A minibinder on the β-sheet of a cupin domain

The binder covers a largely hydrophobic patch of β-sheet, edged by loops and charged residues, on a cupin type-2 domain-containing protein from Bradyrhizobium. It has 89 residues, arranged as a short strand and three helices. All structures and outcomes here are computed, and none has been tested by experiment.

Target: MAPGSATGRHVHGMDYVIVPVTAGEMTIVAPSGERSKAQLAVGKSYFRKAGVEHDVLNETGSEIVFLEVELKP

Starting binder: QLIIKANPKEIKKFLKVILKTFGKKGMSPKEIIKQLKLIIKSFKNAVKQFEKETKDKSKIKQLKEVYKHFKKEAEKQIKALKKALKKMQ

Predicted starting complex, target first:
């Protein structure tokens, strides 16, 4: 994700695994408008279930890169 | 953000992006090798954790296949970087 960019509001239709390539801080915006921070770290891969709705922002001055592996039902 | 659906061709493209990203950061070949090894290890750990927390064998198989291809391609890049390091010495 380029500095200052956003994914846009979206819903994940599939379970997925995140494999971070860079360290970085993402800002997660819930449908309510509530903001939270998520820390990405190299060596800290994780998975999430389908159905999460959010917008993801890179409010940092650094590029954020990660692999998203989508798992079909 | 770089979102790549996992198949062998996409994994090669993703590794090229990883290497370009690390090059833009001014990372040495030795530093890049270290980061690639860390990424491989973290991906393996995520696969193990997913296996423990889910019984969906189809998803486990999909994730393992992606990991297998990612590891293979990442190790190719590590070998190339080690060879380049030897020539620099």
């Amino acid at each position: 994700m380029a500095p200052g960019s956003a994914t846009g509001r979206h819903v994940h239709g599939m379970d997925y695994v995140i494999v971070p390539v860079t360290a970085g801080e993402m800002t997660i915006v819930a449908p309510s408008g509530e903001r939270s921070k998520a820390q990405l770290a190299v060596g800290k891969s994780y998975f999430r279930k389908a159905g999460v709705e959010h917008d993801v922002l890179n409010e940092t001055g650094s590029e954020i890169v990660f692999l998203e592996v989508e798992l079909k039902p | 953000q770089l979102i790549i659906k996992a198949n062998p061709k996409e994994i090669k493209k993703f590794l090229k992006v990883i290497l370009k990203t690390f090059g833009k950061k001014g990372m040495s070949p030795k530093e890049i090798i270290k980061q690639l090894k860390l990424i491989i290890k973290s991906f393996k750990n995520a696969v193990k954790q997913f296996e423990k927390e889910t019984k969906d064998k189809s998803k486990i198989k999909q994730l393992k296949e992606v990991y297998k291809h990612f590891k293979k391609e990442a190790e190719k890049q590590i070998k190339a970087l080690k060879k380049a390091l030897k020539k620099m010495q």

Initially the binder's strand lies against target F66, L67 and E68. Its first helix covers V21, its second runs across V19, S45 and F47, and its third meets V17, V69, L71 and D15. Each mutant is made from the incumbent, the best design so far, and compared with it.

With F14Q, in the first helix, the predicted grip on the target tightens. The phenylalanine rested on target V21, F66 and L67, whereas glutamine makes no lasting contact. Meanwhile binder L2 gains target V65, and binder I3 gains M1 and F66. Removing the ring may let the neighboring strand settle more closely. This mutant becomes the incumbent.

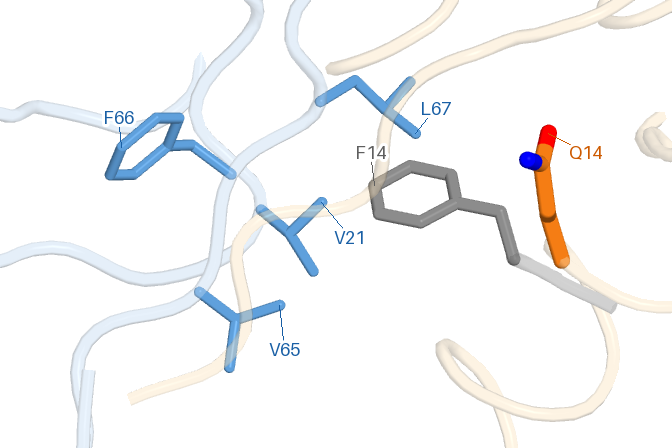
F14Q beside target V21, V65, F66 and L67, with the old side chain gray, the new one orange and target residues blue. Here and below, any dashes link polar atoms that lie close in one sampled model; the text goes by what most predictions agree on, which may be fewer bonds.

The mutant with L2M and L63P has a predicted affinity far below the incumbent's, and no reliable binding position emerges. Near the binder's N-terminus, L2 had made backbone hydrogen bonds with target I64 and F66; in the third helix, L63 had covered V17, V69 and L71. Proline lacks the amide hydrogen a helix needs and is the likelier cause, although the mutations are not separated.

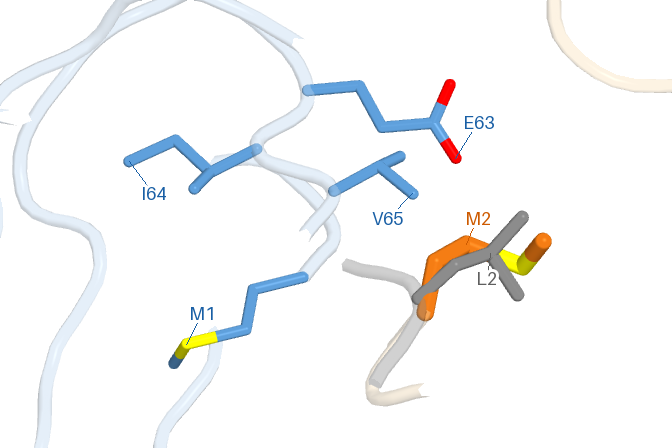
L2M beside target M1, E63, I64 and V65.

Carrying Q35L in the second helix, the binder is predicted to bind worse than the incumbent. Glutamine only grazed target V21 and V42, and leucine only grazes V21, while binder I18 loses its hold there. The added hydrophobicity seems to find little to bury.

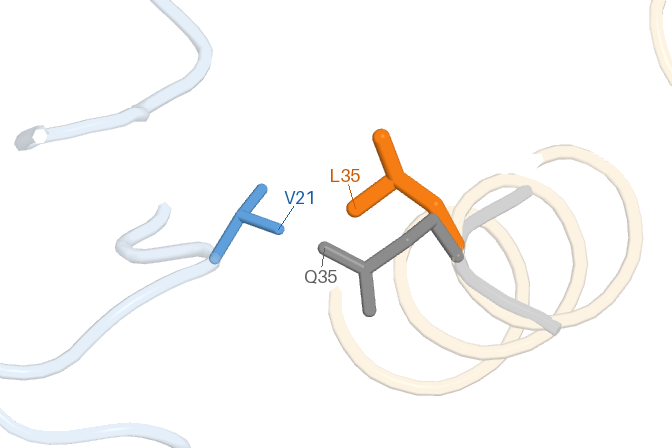
Q35L near target V21, with the old binder laid onto the new pose.

Following I4L, F22Y, I32M and I39M, the complex shows improved binding in the model. In the strand, L4 keeps the backbone bonds to target F66 and E68 and extends its packing from L67 to V65. In the first helix, Y22 still lies against target V21 but adds a hydrogen bond to its backbone, as phenylalanine's side chain cannot. In the second helix, flexible M39 reaches V19 as well as V21, while position 32 stays clear of the target. No single mutation can be credited, and all four pass into the new incumbent.

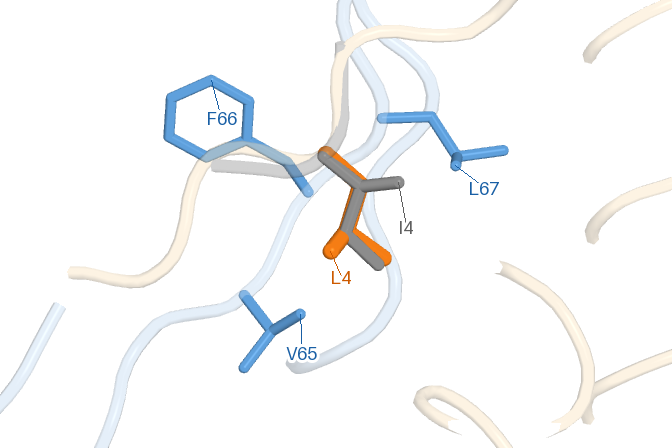
I4L beside target V65, F66 and L67.

Swapping in A6Y and S42T leaves a weaker predicted binder. A6, just beyond the strand, touched target L67 and bonded to the E68 backbone; tyrosine merely brushes K72. S42, in the second helix, hydrogen-bonded to target S45; threonine loses that bond and makes only glancing contacts. The binder shifts, suggesting that the ring or the added methyl group fits poorly.

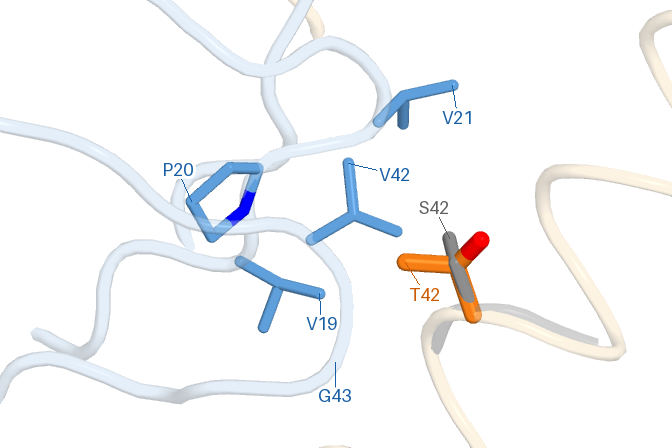
S42T near target V19, P20, V21, V42 and G43, with the old binder laid onto the new pose.

For the Q1M mutant, predicted binding is about the same. At the binder's N-terminus, methionine keeps the glutamine's contacts with target M1, S5, T7, I64 and F66, and adds V56 and a backbone bond to A2. Contacts made by a potentially mobile chain end may be worth little. The incumbent stays.

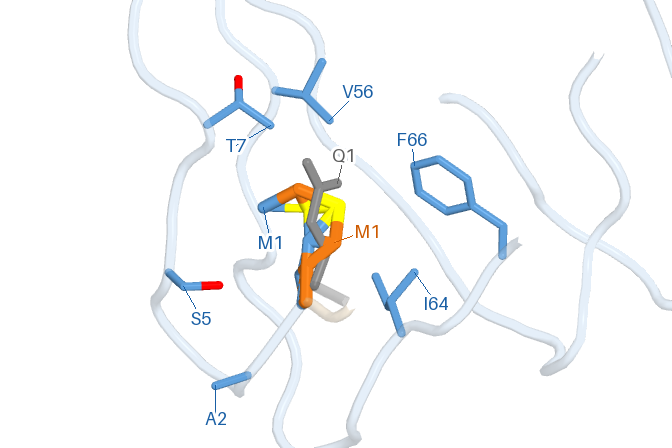
Q1M among target M1, A2, S5, T7, V56, I64 and F66.

With Q1N, Y22N, K25F and K59L, the modelled grip loosens. The shorter N1 retains only target F66. In the first helix, N22 and F25 lose their respective contacts with V21 and T22. In the third, L59 lies against F47 and L71 but cannot keep the lysine's salt bridge to target D15. The binder shifts, and any of these losses could contribute.

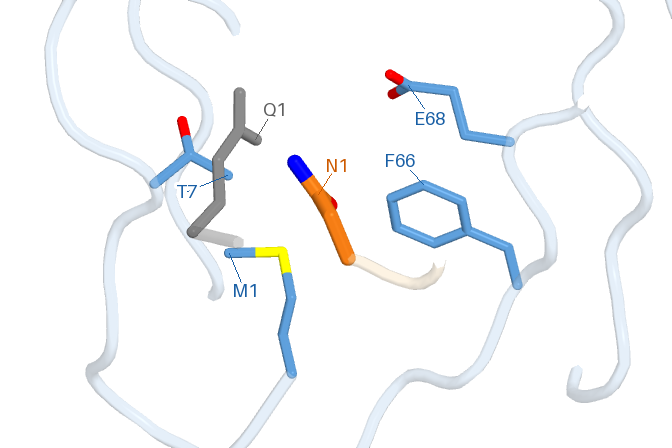
Q1N near target M1, T7, F66 and E68, with the old binder laid onto the new pose.

The mutant with L2K, L4E, Q14M and I18A falls far below the incumbent in predicted affinity. Binder K2 and E4 lose the backbone bonds that joined their predecessors to target I64, F66 and E68, and E4 only skims E70. In the first helix, M14 adds V21 and V65, while A18 keeps V21 but loses L67. Placing charges where leucines covered hydrophobic V65 and L67 plausibly undoes the strand pairing.

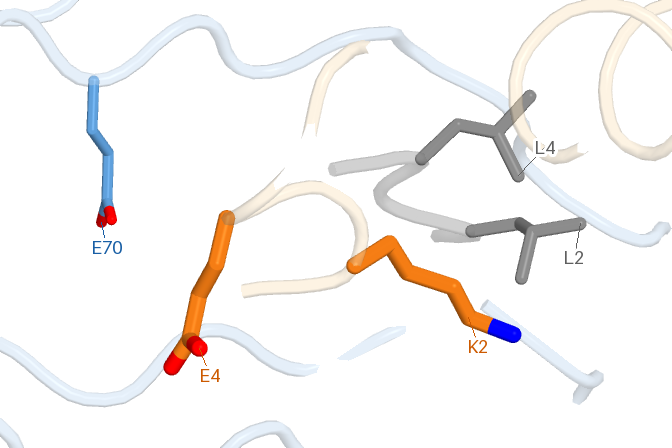
L4E and L2K with target E70, the old binder laid onto the new pose.

Carrying Q1M, A6L, K25M and L63A, the binder is expected to bind much like the incumbent, which is retained. Binder M1 again spreads across the target, L6 adds V69, and M25 touches T22 as lysine did. A63 gives up target V17 and V69 and scarcely reaches L71. Either a smaller residue is tolerable there or the other mutations compensate.

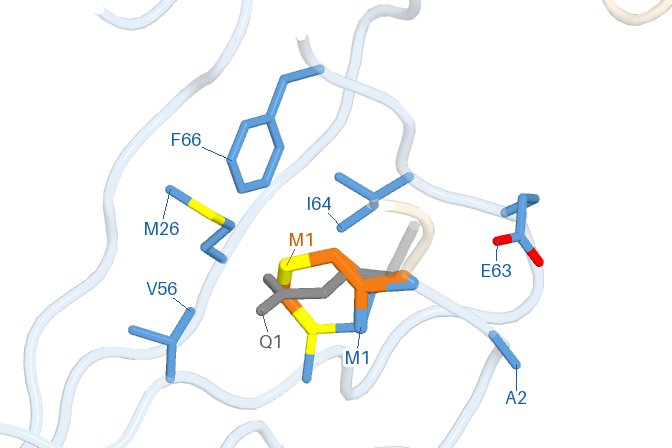
Q1M among target M1, A2, M26, V56, E63, I64 and F66.

Following L63F, the complex shows severely impaired binding in the model. Leucine fitted against target V17, V69 and L71; phenylalanine leaves L71 and extends to V19 and S45. The binder moves, and its L4 loses target V65. Given the result with alanine, this site appears to tolerate spare room better than extra bulk.

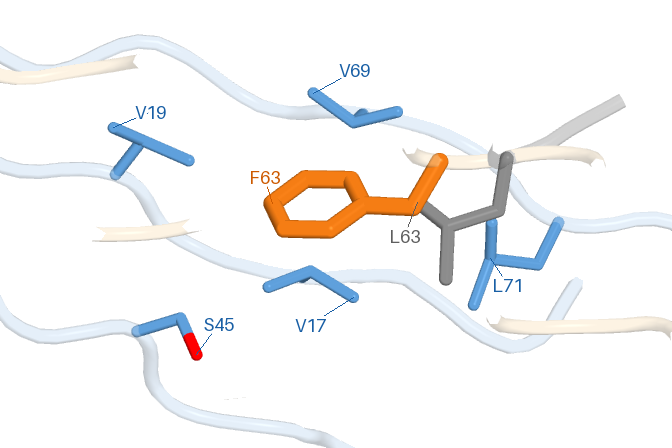
L63F beside target V17, V19, S45, V69 and L71.

Swapping in Q1M and V66T leaves a binder predicted to be weaker. Binder M1 makes much the same contacts as before, and T66, in the third helix, still touches target V69. Since Q1M alone was neutral, suspicion falls on threonine, which resembles valine in shape but brings a hydroxyl to a hydrophobic contact.

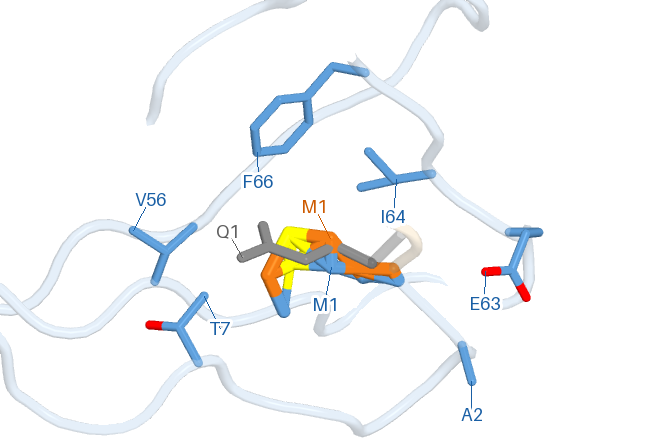
Q1M among target M1, A2, T7, V56, E63, I64 and F66.

For the T21R mutant, the interface is predicted to bind worse. This first-helix threonine lay loosely beside target T22, E63 and V65, and arginine forms a salt bridge with E63. However, the binder shifts, its I3 losing target F66 and its L4 losing V65. An exposed ion pair apparently does not repay the lost strand packing.

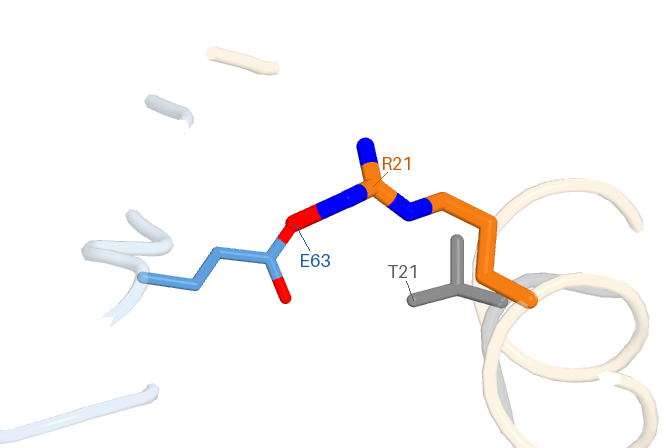
R21 of the T21R mutant beside target E63, with the old binder laid onto the new pose.

With A46T and F50Y, both in the second helix, the computed grip tightens. Alanine touched only target S45; threonine also reaches V17, Y46 and F47 and hydrogen-bonds to the S45 backbone. Tyrosine preserves the phenylalanine's packing on F47 and L71 and adds a hydrogen bond to target D15. Each hydroxyl thus finds a partner, which may explain the gain, though neither mutation is tested alone. The pair enters the incumbent.

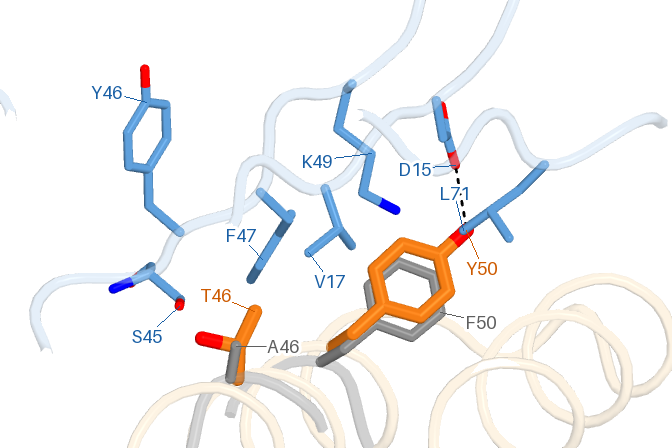
A46T and F50Y among target D15, V17, S45, Y46, F47, K49 and L71.

The mutant with K24R and K25M, in the first helix, roughly matches the incumbent in predicted affinity. R24 turns a faint contact with target E63 into a salt bridge, and M25 keeps the contact with T22. Pairing with E63 again brings no evident benefit, and neither mutation is kept.

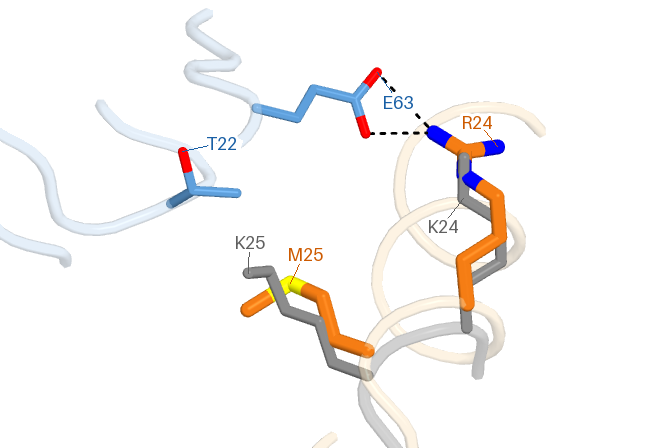
K24R and K25M beside target T22 and E63.

Carrying A6L, the binder is predicted to bind like the incumbent. Leucine keeps the alanine's contact with target L67 and backbone bond to E68, and adds V69. But binder L63 loses V69 and binder Q14 loses L67, so packing seems merely to be redistributed. Alanine stays.

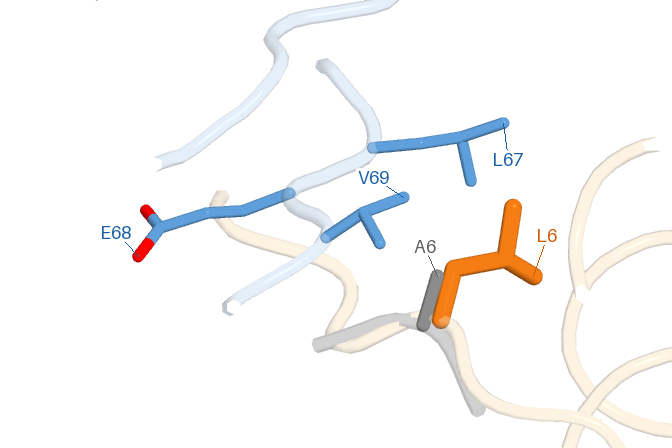
A6L beside target L67, E68 and V69.

Following Q1M and A6L together, modelled binding is essentially unchanged. Q1 has no persistent contact in this incumbent, whereas methionine reaches target M26, V56, I64 and F66, among others. Binder L6 again adds V69, and binder L2 trades target M1, A2 and E63 for I64 and V65. The extra contacts bring no predicted gain, and the incumbent stands.

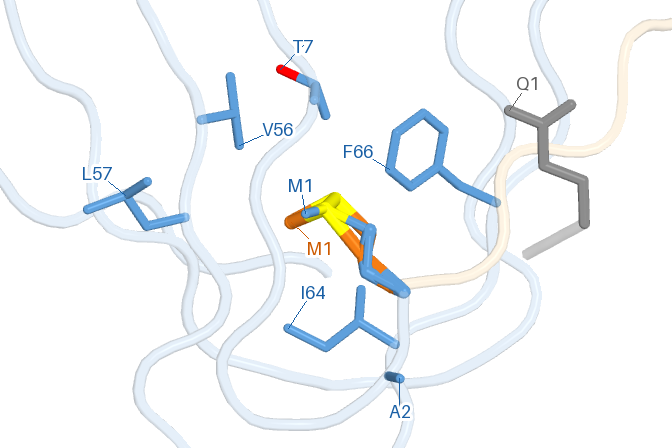
Q1M near target M1, A2, T7, V56, L57, I64 and F66, with the old binder laid onto the new pose.

Swapping in Q35N leaves an about equally good binder by prediction. Both amides touch target V42, so this second-helix position seems to accept a shorter polar side chain more readily than it did leucine. Glutamine is retained.

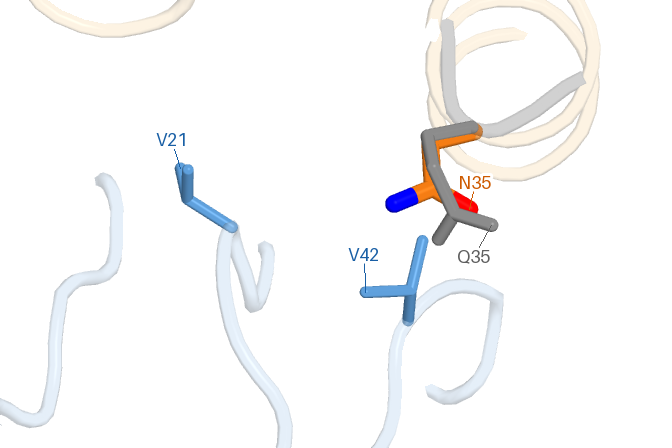
Q35N near target V21 and V42.

For the mutant with Q14R, L38E, Y50Q and K59R, predicted binding is far worse. Binder R14 still touches target L67, and R59 keeps the salt bridge to D15 but loses packing on L71 and P73. In the second helix, charged E38 withdraws from hydrophobic V42, and Q50 keeps F47 but loses L71 and the bond to D15. Those losses are plausible causes, although their shares are unknown.

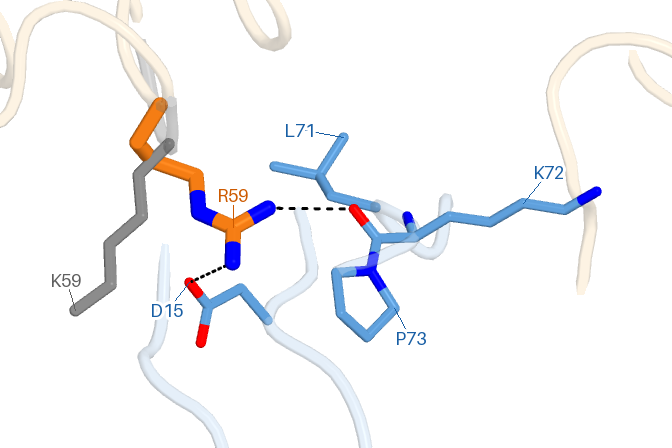
K59R near target D15, L71, K72 and P73, with the old binder laid onto the new pose.

The best design carries I4L, F14Q, F22Y, I32M, I39M, A46T and F50Y. It is predicted to bind far better than the starting binder, with a confidently modelled interface.

Final binder: QLILKANPKEIKKQLKVILKTYGKKGMSPKEMIKQLKLMIKSFKNTVKQYEKETKDKSKIKQLKEVYKHFKKEAEKQIKALKKALKKMQ

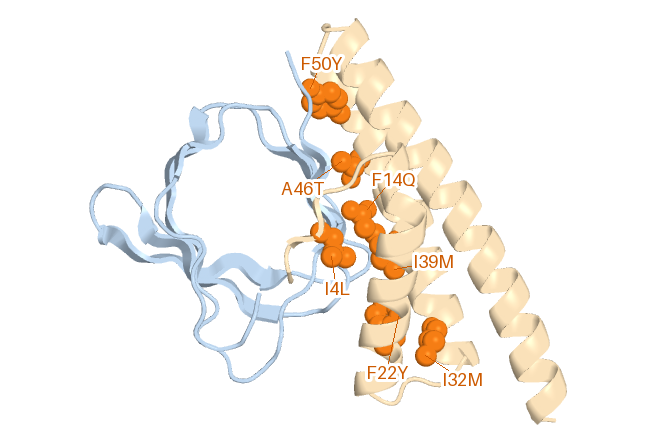
The final complex, with the target pale blue, the binder pale orange and side chains that differ from the start as orange spheres.

On this target, the predictions favor a binder strand paired with the backbone of F66 and E68, with leucine at binder position 4 covering V65 and L67. They favor hydrophobic side chains at binder positions 18, 39 and 43 over target V19 and V21, and aliphatic ones at 63 and 66 over V17, V69 and L71. At binder position 14, glutamine is preferred to phenylalanine. Polar groups appear most useful where they accompany packing: binder Y22 at the V21 backbone, S42 and T46 at target S45, and Y50 and K59 at D15, though these preferences rest on combined mutations.

The predictions disfavor an aromatic ring at binder position 63 and leucine at 35 and, less certainly, proline at 63, threonine at 66 and charges at 2, 4 and 38. Extra packing at the binder's N-terminus and salt bridges to target E63 bring no predicted advantage.